Interviewer: The target is a Roadblock/LAMTOR2 domain-containing protein from Candidatus Bathyarchaeota, and the sequence used may be one domain of it.
Target sequence: MVKKTRKQENATAIIVEEDELASNSEEDQVFTDLSEKLAEIRKEKGVIGYILRNTTSAMIDLKEPEKIVEYALFASRVMDSSREISNLFELGDIKSTVVEGKETNALCSNINGNQISIFMEKSVDHADISKRISP
Starting minibinder, the first template: SRRIRVEMDGEIDADGIVHARSEIEDPDGERSVEEVTEPAQEILPGLLAVPVPLTPDAPVPMPVWAEPGDRFRIPLEISPDGIRARIEILNRQ

Predicted complex (target, then binder):
């Protein structure tokens, strides 16, 4: 009995948000676990920083404070674009997206309602980073 | 240590103006208090996700995370290693 449809965004279906409403304590536990992992990742050479956000809280840890807005906007656009593509092709939830730039790579992921964006120099192995934040 | 610690507590009014109080500890451990009254888009706009006109030509749609009426707390630390901040929306807990 799915009264909310499952976000058939190809149409405009309103997805049921029971997971978000019913799992606030799980979301907060995952936030805490992720923040600990991200604190260790932030110490590694070449990692520029990260942004972690859920419905009530955010953590930001960046080497370049003057670029916070730029990084946050980039991460938001990546997550929005991934959602739009998933809706168009009915792929379901996108687990992660990697954007490789000329000097910087960004890993964007969503884990149990926690949006993660990690920015790193090209020398950092983003596949390894992805494994370390996965459940 | 060359760290500055700040704890900002505030709210966003109906016009999108932040009214906040910041307690600041400088690297020498000296403490001060400052009152802040600024539009929310001037205070970490990508982190608060309030509506922000990012360009004069075409505002980029951003999810609105913090809204008028929200109360928040932001402990943050600034150092040569960068900025580390935690943002909490108090009326959503």
């Amino acid at each position: 009995m799915v009264k909310k449809t499952r976000k058939q965004e190809n149409a405009t279906a309103i997805i049921v948000e029971e997971d978000e409403l019913a799992s606030n304590s799980e979301e907060d536990q995952v936030f805490t676990d992720l923040s600990e992992k991200l604190a260790e990742i932030r110490k590694e050479k070449g990692v520029i920083g990260y942004i972690l956000r859920n419905t009530t809280s955010a953590m930001i840890d960046l080497k370049e404070p003057e670029k916070i807005v730029e990084y946050a906007l980039f991460a938001s656009r990546v997550m929005d674009s991934s959602r739009e593509i998933s809706n168009l092709f009915e792929l379901g939830d996108i687990k992660s997206t990697v954007v490789e730039g000329k000097e910087t790579n960004a890993l964007c992921s969503n884990i149990n309602g926690n949006q993660i964006s990690i920015f790193m120099e090209k020398s950092v192995d983003h596949a390894d980073i992805s494994k370390r934040i996965s459940p | 240590s060359r760290r500055i610690r700040v704890e900002m507590d505030g709210e966003i009014d109906a016009d999108g103006i932040v009214h906040a109080r910041s307690e600041i500890e400088d690297p020498d451990g000296e403490r001060s208090v400052e009152e802040v009254t600024e539009p929310a888009q001037e205070i970490l706009p990508g982190l608060l996700a309030v509506p922000v006109p990012l360009t004069p030509d075409a505002p980029v749609p951003m999810p609105v995370w913090a809204e008028p009426g929200d109360r928040f707390r932001i402990p943050l630390e600034i150092s040569p290693d960068g900025i580390r901040a935690r943002i909490e929306i108090l009326n959503r807990q």
Every structure and every change in binding discussed here is a computer model's prediction, not a measurement. The first variant carries three mutations, G46V, D81L and R84F. What happens?

Designer: Together they are predicted to destabilize the complex strongly, so the template stays as it is. In the template, R84 on strand 8 lies against the target's D61 and forms a salt bridge with it. D81, in a loop, uses its backbone to hydrogen-bond to the target's R42, while G46, in another loop, only grazes R53 and A72. The model finds no reliable placement for the variant, so its new contacts can't be read. A likely contributor is R84F, since phenylalanine has no charge to offer D61, but the mutations aren't separated.

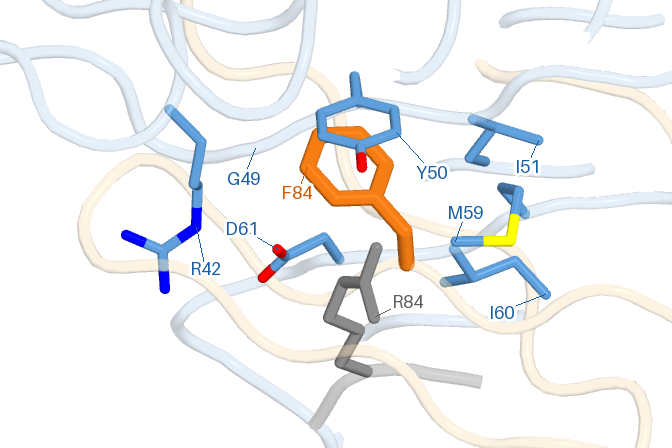
R84F laid onto the template's pose, with the old side chain in gray, the new one in orange and the target's R42, G49, Y50, I51, M59, I60 and D61 in blue. Here and below, any dashes link polar atoms that lie close in one sampled model; a bond that most other predictions lack is treated as absent in the text.

Interviewer: Next come two conservative mutations, I83V on strand 8 and R92K in the loop after it. How does this pair do?

Designer: It is predicted to destabilize the complex, and the template is kept. I83 packs against the target's P65 and I68, and its backbone pairs with that of L62. R92 reaches the backbone of T55 with its side chain and rests on T56. Again the variant's pose is too uncertain to show what replaces these contacts. Valine is smaller than isoleucine, so it may fill the space beside P65 and I68 less well, but R92K could share the blame.

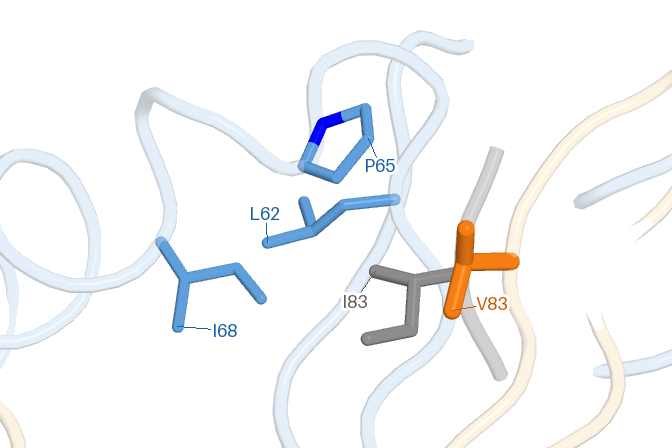
I83V laid onto the template's pose, beside the target's L62, P65 and I68.

Interviewer: P59V changes a single residue on strand 6. Does the complex notice?

Designer: Hardly: the complex is predicted to be about as stable as before, and the template doesn't change. Neither P59 nor V59 holds a steady contact with the target. The variant does lose the packing of the binder's M62 on the target's L73, yet the prediction registers no real cost. The contacts don't explain why.

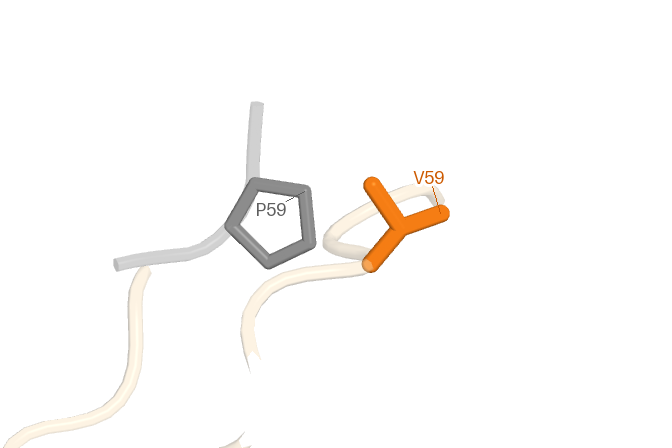
P59V, with the old binder laid onto the new pose; no target residue is close enough to be drawn.

Interviewer: The following variant combines W65D on strand 6 with R84K and R86Y on strand 8. What is the net effect?

Designer: Roughly none. The complex is predicted to be neither stabilized nor destabilized to speak of, so the template stands. W65 starts out packed on the target's R53, T56, S57 and A58, with its side chain hydrogen-bonded to the backbone of N54 and T55. D65 gives that up for a salt bridge with R53. K84 still packs on D61, and on M59 too, but the salt bridge is gone. R86 touches only M59, whereas Y86 also reaches F31 and S57. The binder shifts, and P63 and V64 pick up contacts. Gains and losses may offset each other, though this variant can't show which mutation does what.

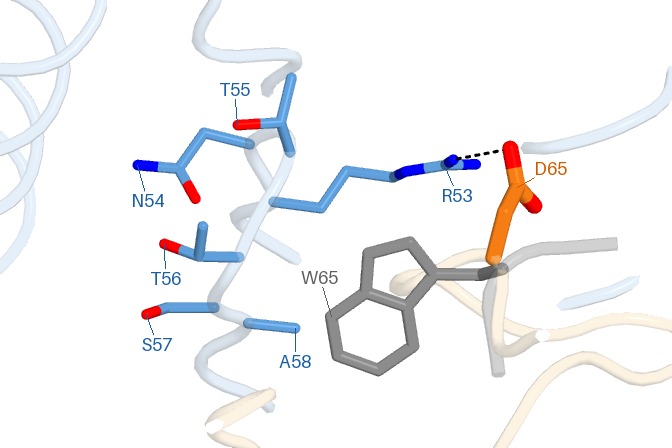
W65D beside the target's R53, N54, T55, T56, S57 and A58.

Interviewer: Now three mutations along strand 8: I83V, R84A and E88V. How do they fare?

Designer: They are predicted to destabilize the complex, and the template carries on. I83 loses bulk where it meets the target's P65 and I68, and A84 has no charge with which to hold D61. E88 has only glancing contact with T56 and S57 to begin with. The variant's pose is unreliable, so the loss of the salt bridge is a reasonable suspect rather than an established cause.

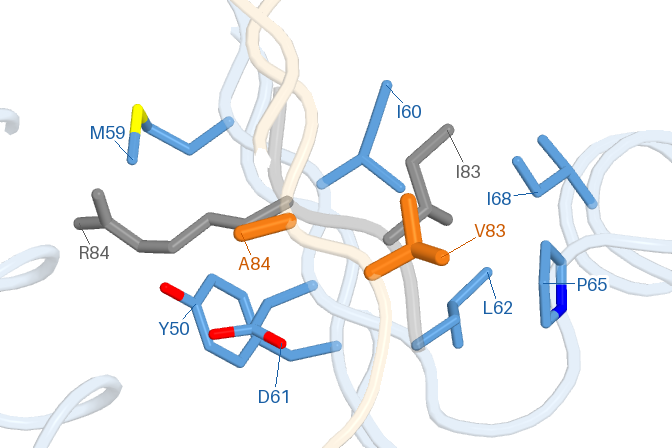
I83V and R84A laid onto the template's pose, beside the target's Y50, M59, I60, D61, L62, P65 and I68.

Interviewer: Another variant keeps everything greasy: L54I on strand 5, with I83L and R84I on strand 8. And the result?

Designer: This one too is predicted to destabilize the complex, leaving the template unchanged. L54 has no lasting contact with the target. I83L keeps the size of the side chain but changes its shape against P65 and I68, and R84I removes the positive charge facing the target's D61. As no dependable pose emerges, the contacts can't divide the loss. Still, an oily side chain is a poor chemical match for an acidic partner.

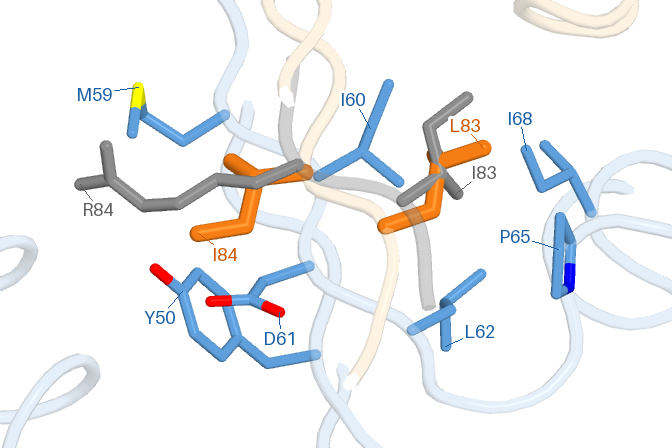
I83L and R84I laid onto the template's pose, beside the target's Y50, M59, I60, D61, L62, P65 and I68.

Interviewer: R92S tests the loop arginine alone. What does it show?

Designer: A large loss: R92S is predicted to destabilize the complex strongly, so R92 stays in the template. Its long side chain hydrogen-bonds to the backbone of the target's T55 and packs on T56. Serine is polar but much shorter, and probably can't cover the same distance. The model no longer gives a trustworthy pose, but with only one mutation there is no doubt about which change the prediction is responding to.

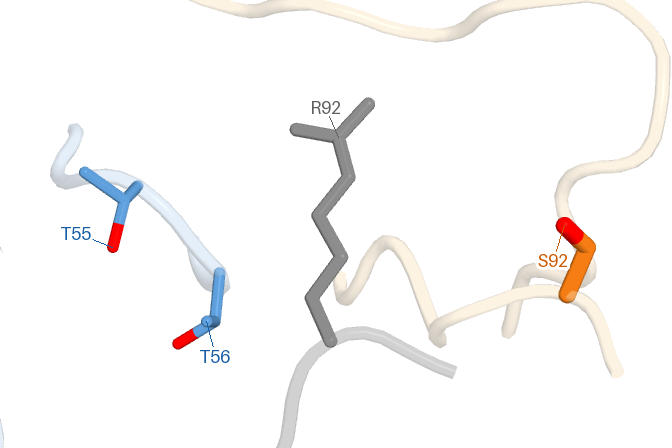
R92S laid onto the template's pose, beside the target's T55 and T56.

Interviewer: Then there is M62Y on strand 6, together with E88Q and I89L on strand 8. Where does that lead?

Designer: The trio is predicted to stabilize the complex, and all three mutations enter the template. The contacts offer little explanation. M62 had packed on the target's L73, but Y62 holds nothing steadily here. Q88 only brushes T56 and S57, just as E88 did. L89 keeps both the backbone pairing with T56 and the packing on it. The binder shifts slightly as a whole, and the gain belongs to the group, not to any one member.

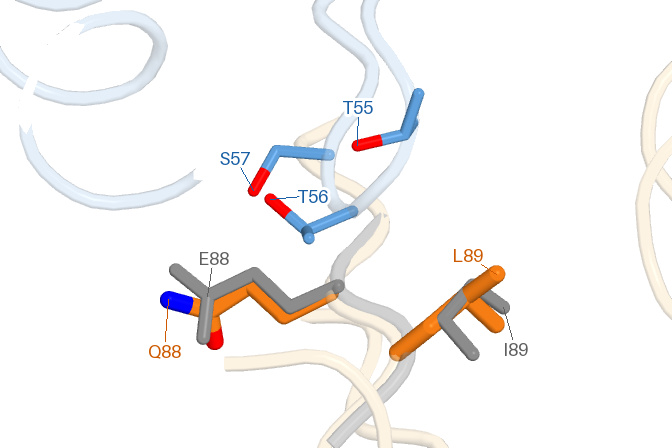
E88Q and I89L, with the old binder laid onto the new pose, beside the target's T55, T56 and S57.

Interviewer: On that new template, R2E alters a loop near the start of the chain and R86L alters strand 8. How does the variant rank?

Designer: Much lower. It is predicted to destabilize the complex strongly, and the template is retained. R2 has no steady contact with the target, while R86 packs on M59. The model can't place the variant with confidence, so what L86 would touch is unknown. Leucine is oily enough for M59, so lost polarity alone is not a convincing reason, and R2E may contribute.

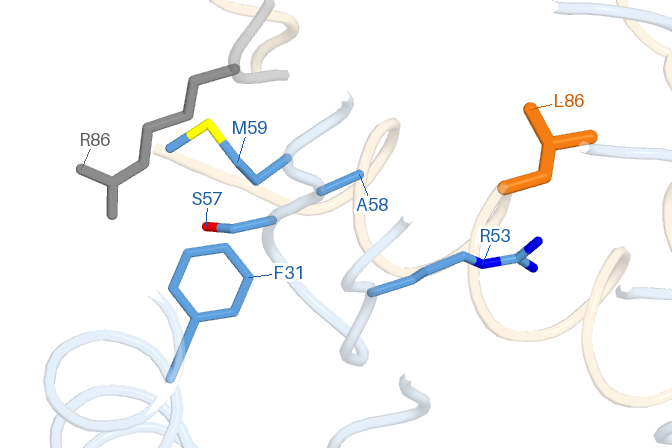
R86L laid onto the template's pose, beside the target's F31, R53, S57, A58 and M59.

Interviewer: Same position, different side chain: R86F, alone. What does the model say?

Designer: R86F is predicted to stabilize the complex by a large margin, and it joins the template. R86 touched only the target's M59; F86 packs on F31, S57 and M59. A flat aromatic ring probably suits this patch, where it can lie against another aromatic residue and a methionine. The binder also shifts, bringing I43 onto L73 and L44 onto L73 and R77. In exchange, W65 loses its hydrogen bond to the backbone of N54 and its packing on S57.

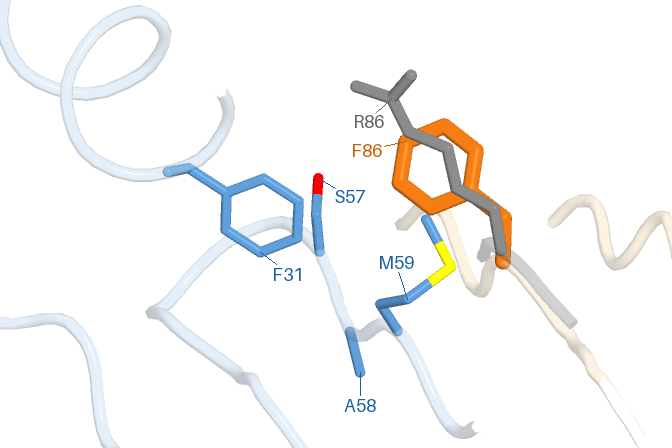
R86F beside the target's F31, S57, A58 and M59.

Interviewer: Back to the loop arginine, now as R92Q. Is glutamine a workable substitute?

Designer: Not by this prediction: R92Q strongly destabilizes the complex, and the template keeps its arginine. Q92 has no steady contact with the target, where R92 had held T55 and T56, and the whole binder settles in a different pose. Glutamine can still hydrogen-bond, but it is shorter and uncharged, which may be why it fails to replace arginine.

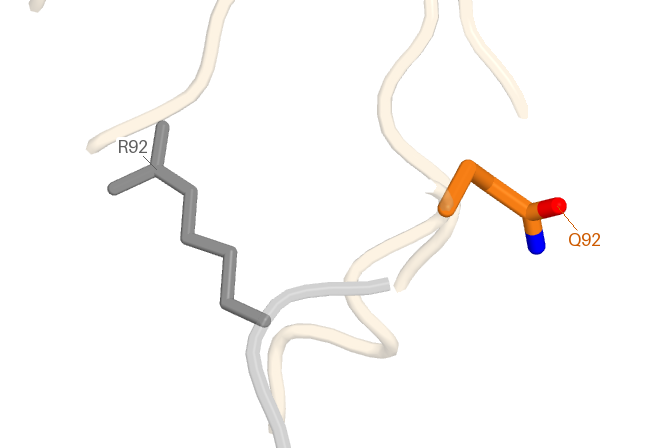
R92Q, with the old binder laid onto the new pose; no target residue is close enough to be drawn.

Interviewer: A58I enlarges a small residue on the binder's strand 6. What follows?

Designer: A strong predicted destabilization, so the binder's A58 remains in the template. Neither alanine nor isoleucine touches the target steadily here, so the effect is indirect. The pose shifts, and I43 loses L73 while L44 loses both L73 and R77. The added bulk may disturb how the binder itself packs, though the contacts don't prove it.

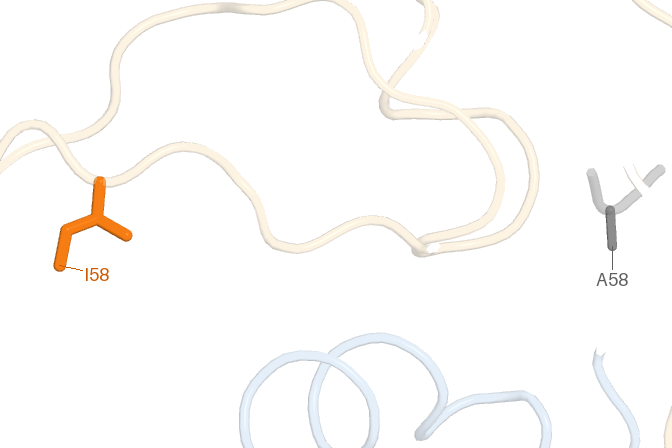
A58I, with the old binder laid onto the new pose; no target residue is close enough to be drawn.

Interviewer: Next, P59V returns, this time with F86L. How does the pair do?

Designer: It is predicted to destabilize the complex strongly, and the template holds. F86 had been packing on the target's F31, S57 and M59, while P59 touched nothing steadily. No pose can be relied on for the variant. Leucine is oily but lacks the aromatic ring, a plausible weakness at this patch, though the pair leaves P59V's share open.

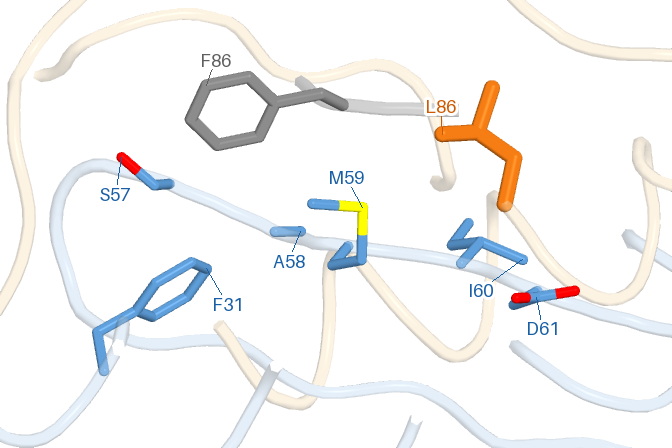
F86L laid onto the template's pose, beside the target's F31, S57, A58, M59, I60 and D61.

Interviewer: F86L also appears with I43V and A58I. What is predicted for those three?

Designer: Another strong destabilization, with no change to the template. The binder takes up a different pose, in which L86 packs on the target's E100 instead of F31, S57 and M59. V43 keeps L73 but loses V69, and I58 makes no steady contact. A58I is already strongly destabilizing alone, so this variant can't reveal how much F86L or I43V adds.

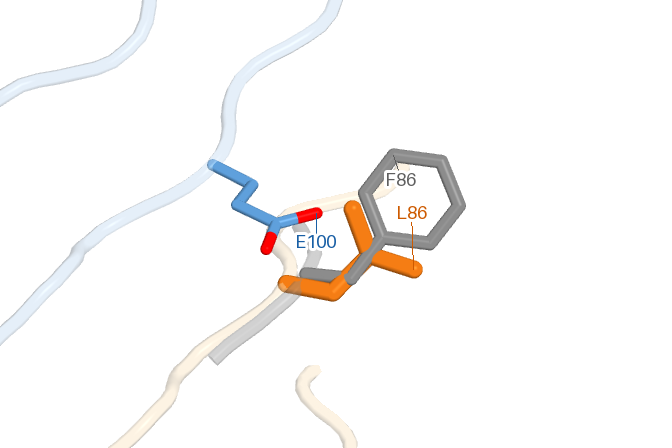
F86L, with the old binder laid onto the new pose, beside the target's E100.

Interviewer: What about P59V by itself on the current template?

Designer: Here it is predicted to destabilize the complex, so P59 is kept. On the starting design the same mutation made almost no difference. Residue 59 still doesn't touch the target, but the binder shifts: I43 and L44 lose their contacts with L73 and R77, while W65 regains N54 and S57, and P63 gains S76. Proline is more rigid than valine, which may help hold the template's newer pose.

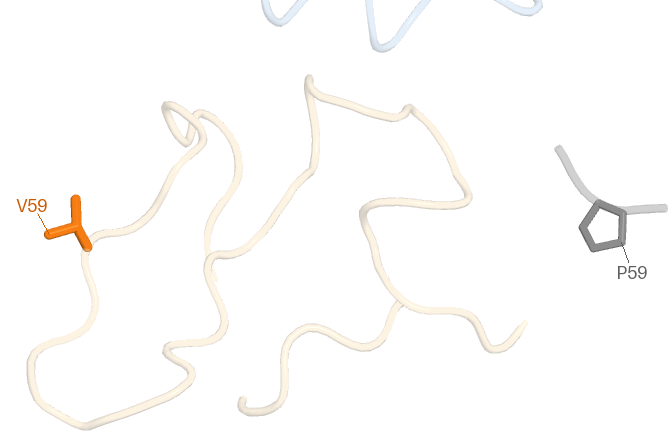
P59V on the current template, with the old binder laid onto the new pose; no target residue is close enough to be drawn.

Interviewer: One more combination at these positions: P59V, S79T and F86L. What comes of it?

Designer: It is predicted to destabilize the complex strongly, and the template survives intact. The binder lands in a different pose, with L86 on the target's E100. V59 just touches E84, and T79, in a loop, makes faint contact with L91 and I94. P59V alone costs less than this, so the other mutations seem to add to the damage. Losing the aromatic ring is the likelier reason, but S79T isn't ruled out.

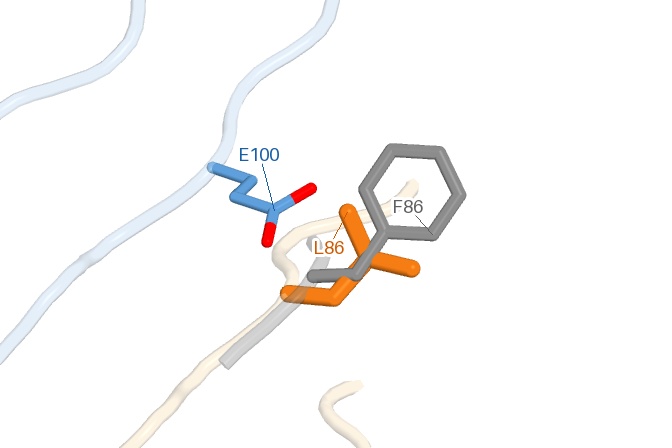
F86L from the variant with P59V and S79T, with the old binder laid onto the new pose, beside the target's E100.

Interviewer: L44E puts a negative charge on strand 4, and Y62F trims a hydroxyl from strand 6. What do they do together?

Designer: They are predicted to stabilize the complex, and both enter the template. L44 packed on the target's L73 and R77; E44 still packs on L73 and now forms a salt bridge with R77. That opposite charge is a likely source of the gain, even though D80, also negative, sits close by. F62 packs on I68 just as Y62 did. The two mutations aren't tested apart.

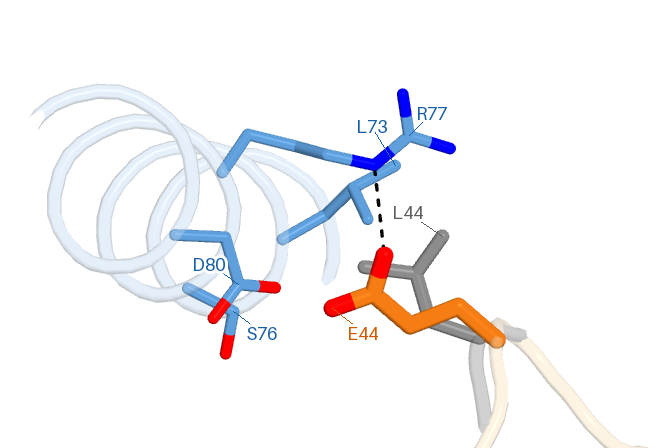
L44E, with the old binder laid onto the new pose, beside the target's L73, S76, R77 and D80.

Interviewer: So which design ends up on top?

Designer: This last template. It differs from the start by L44E, M62F, R86F, E88Q and I89L, and is predicted to form a far more stable complex.
Best design: SRRIRVEMDGEIDADGIVHARSEIEDPDGERSVEEVTEPAQEIEPGLLAVPVPLTPDAPVPFPVWAEPGDRFRIPLEISPDGIRAFIQLLNRQ

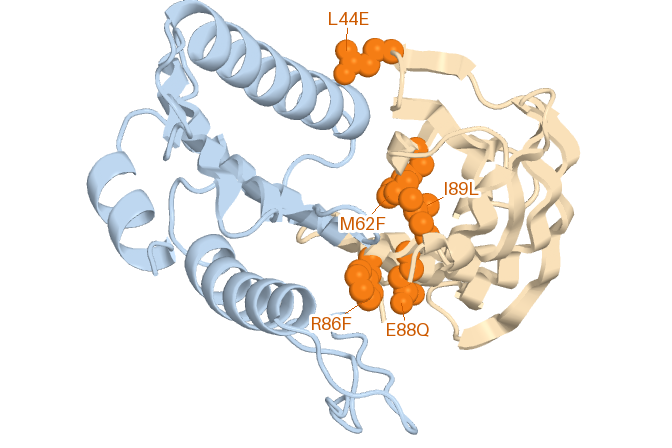
The whole complex, with the target in pale blue, the binder in pale orange and the side chains that differ from the start as orange spheres.

Interviewer: What, then, does this target want from a binder?

Designer: The predictions favor a strand 8 that pairs with the target's edge, where the backbones of I83, A85, I87 and L89 meet those of L62, I60, A58 and T56. On that strand, position 86 favors an aromatic side chain against F31, S57 and M59. Phenylalanine gives a large gain alone, tyrosine appears only in a mixed variant that breaks even, and every variant with leucine does much worse, though never with leucine alone.

Position 92 favors arginine, which reaches T55 and T56. Serine and glutamine each fail badly alone; lysine is unresolved, because it came with I83V. Position 84 has good reason to stay positive opposite D61, and 83 to stay isoleucine beside P65 and I68, but neither is tested alone.

Across the interface, position 44 appears to suit a glutamate that can meet R77, and 62 an oily aromatic on I68, with the credit shared between them. W65 makes broad contacts in the best design, yet a variant with aspartate there broke even, so its importance is uncertain.

Avoid bulk at the binder's position 58, and keep P59 in the final pose. Neither touches the target, but changing either is predicted to upset residues that do.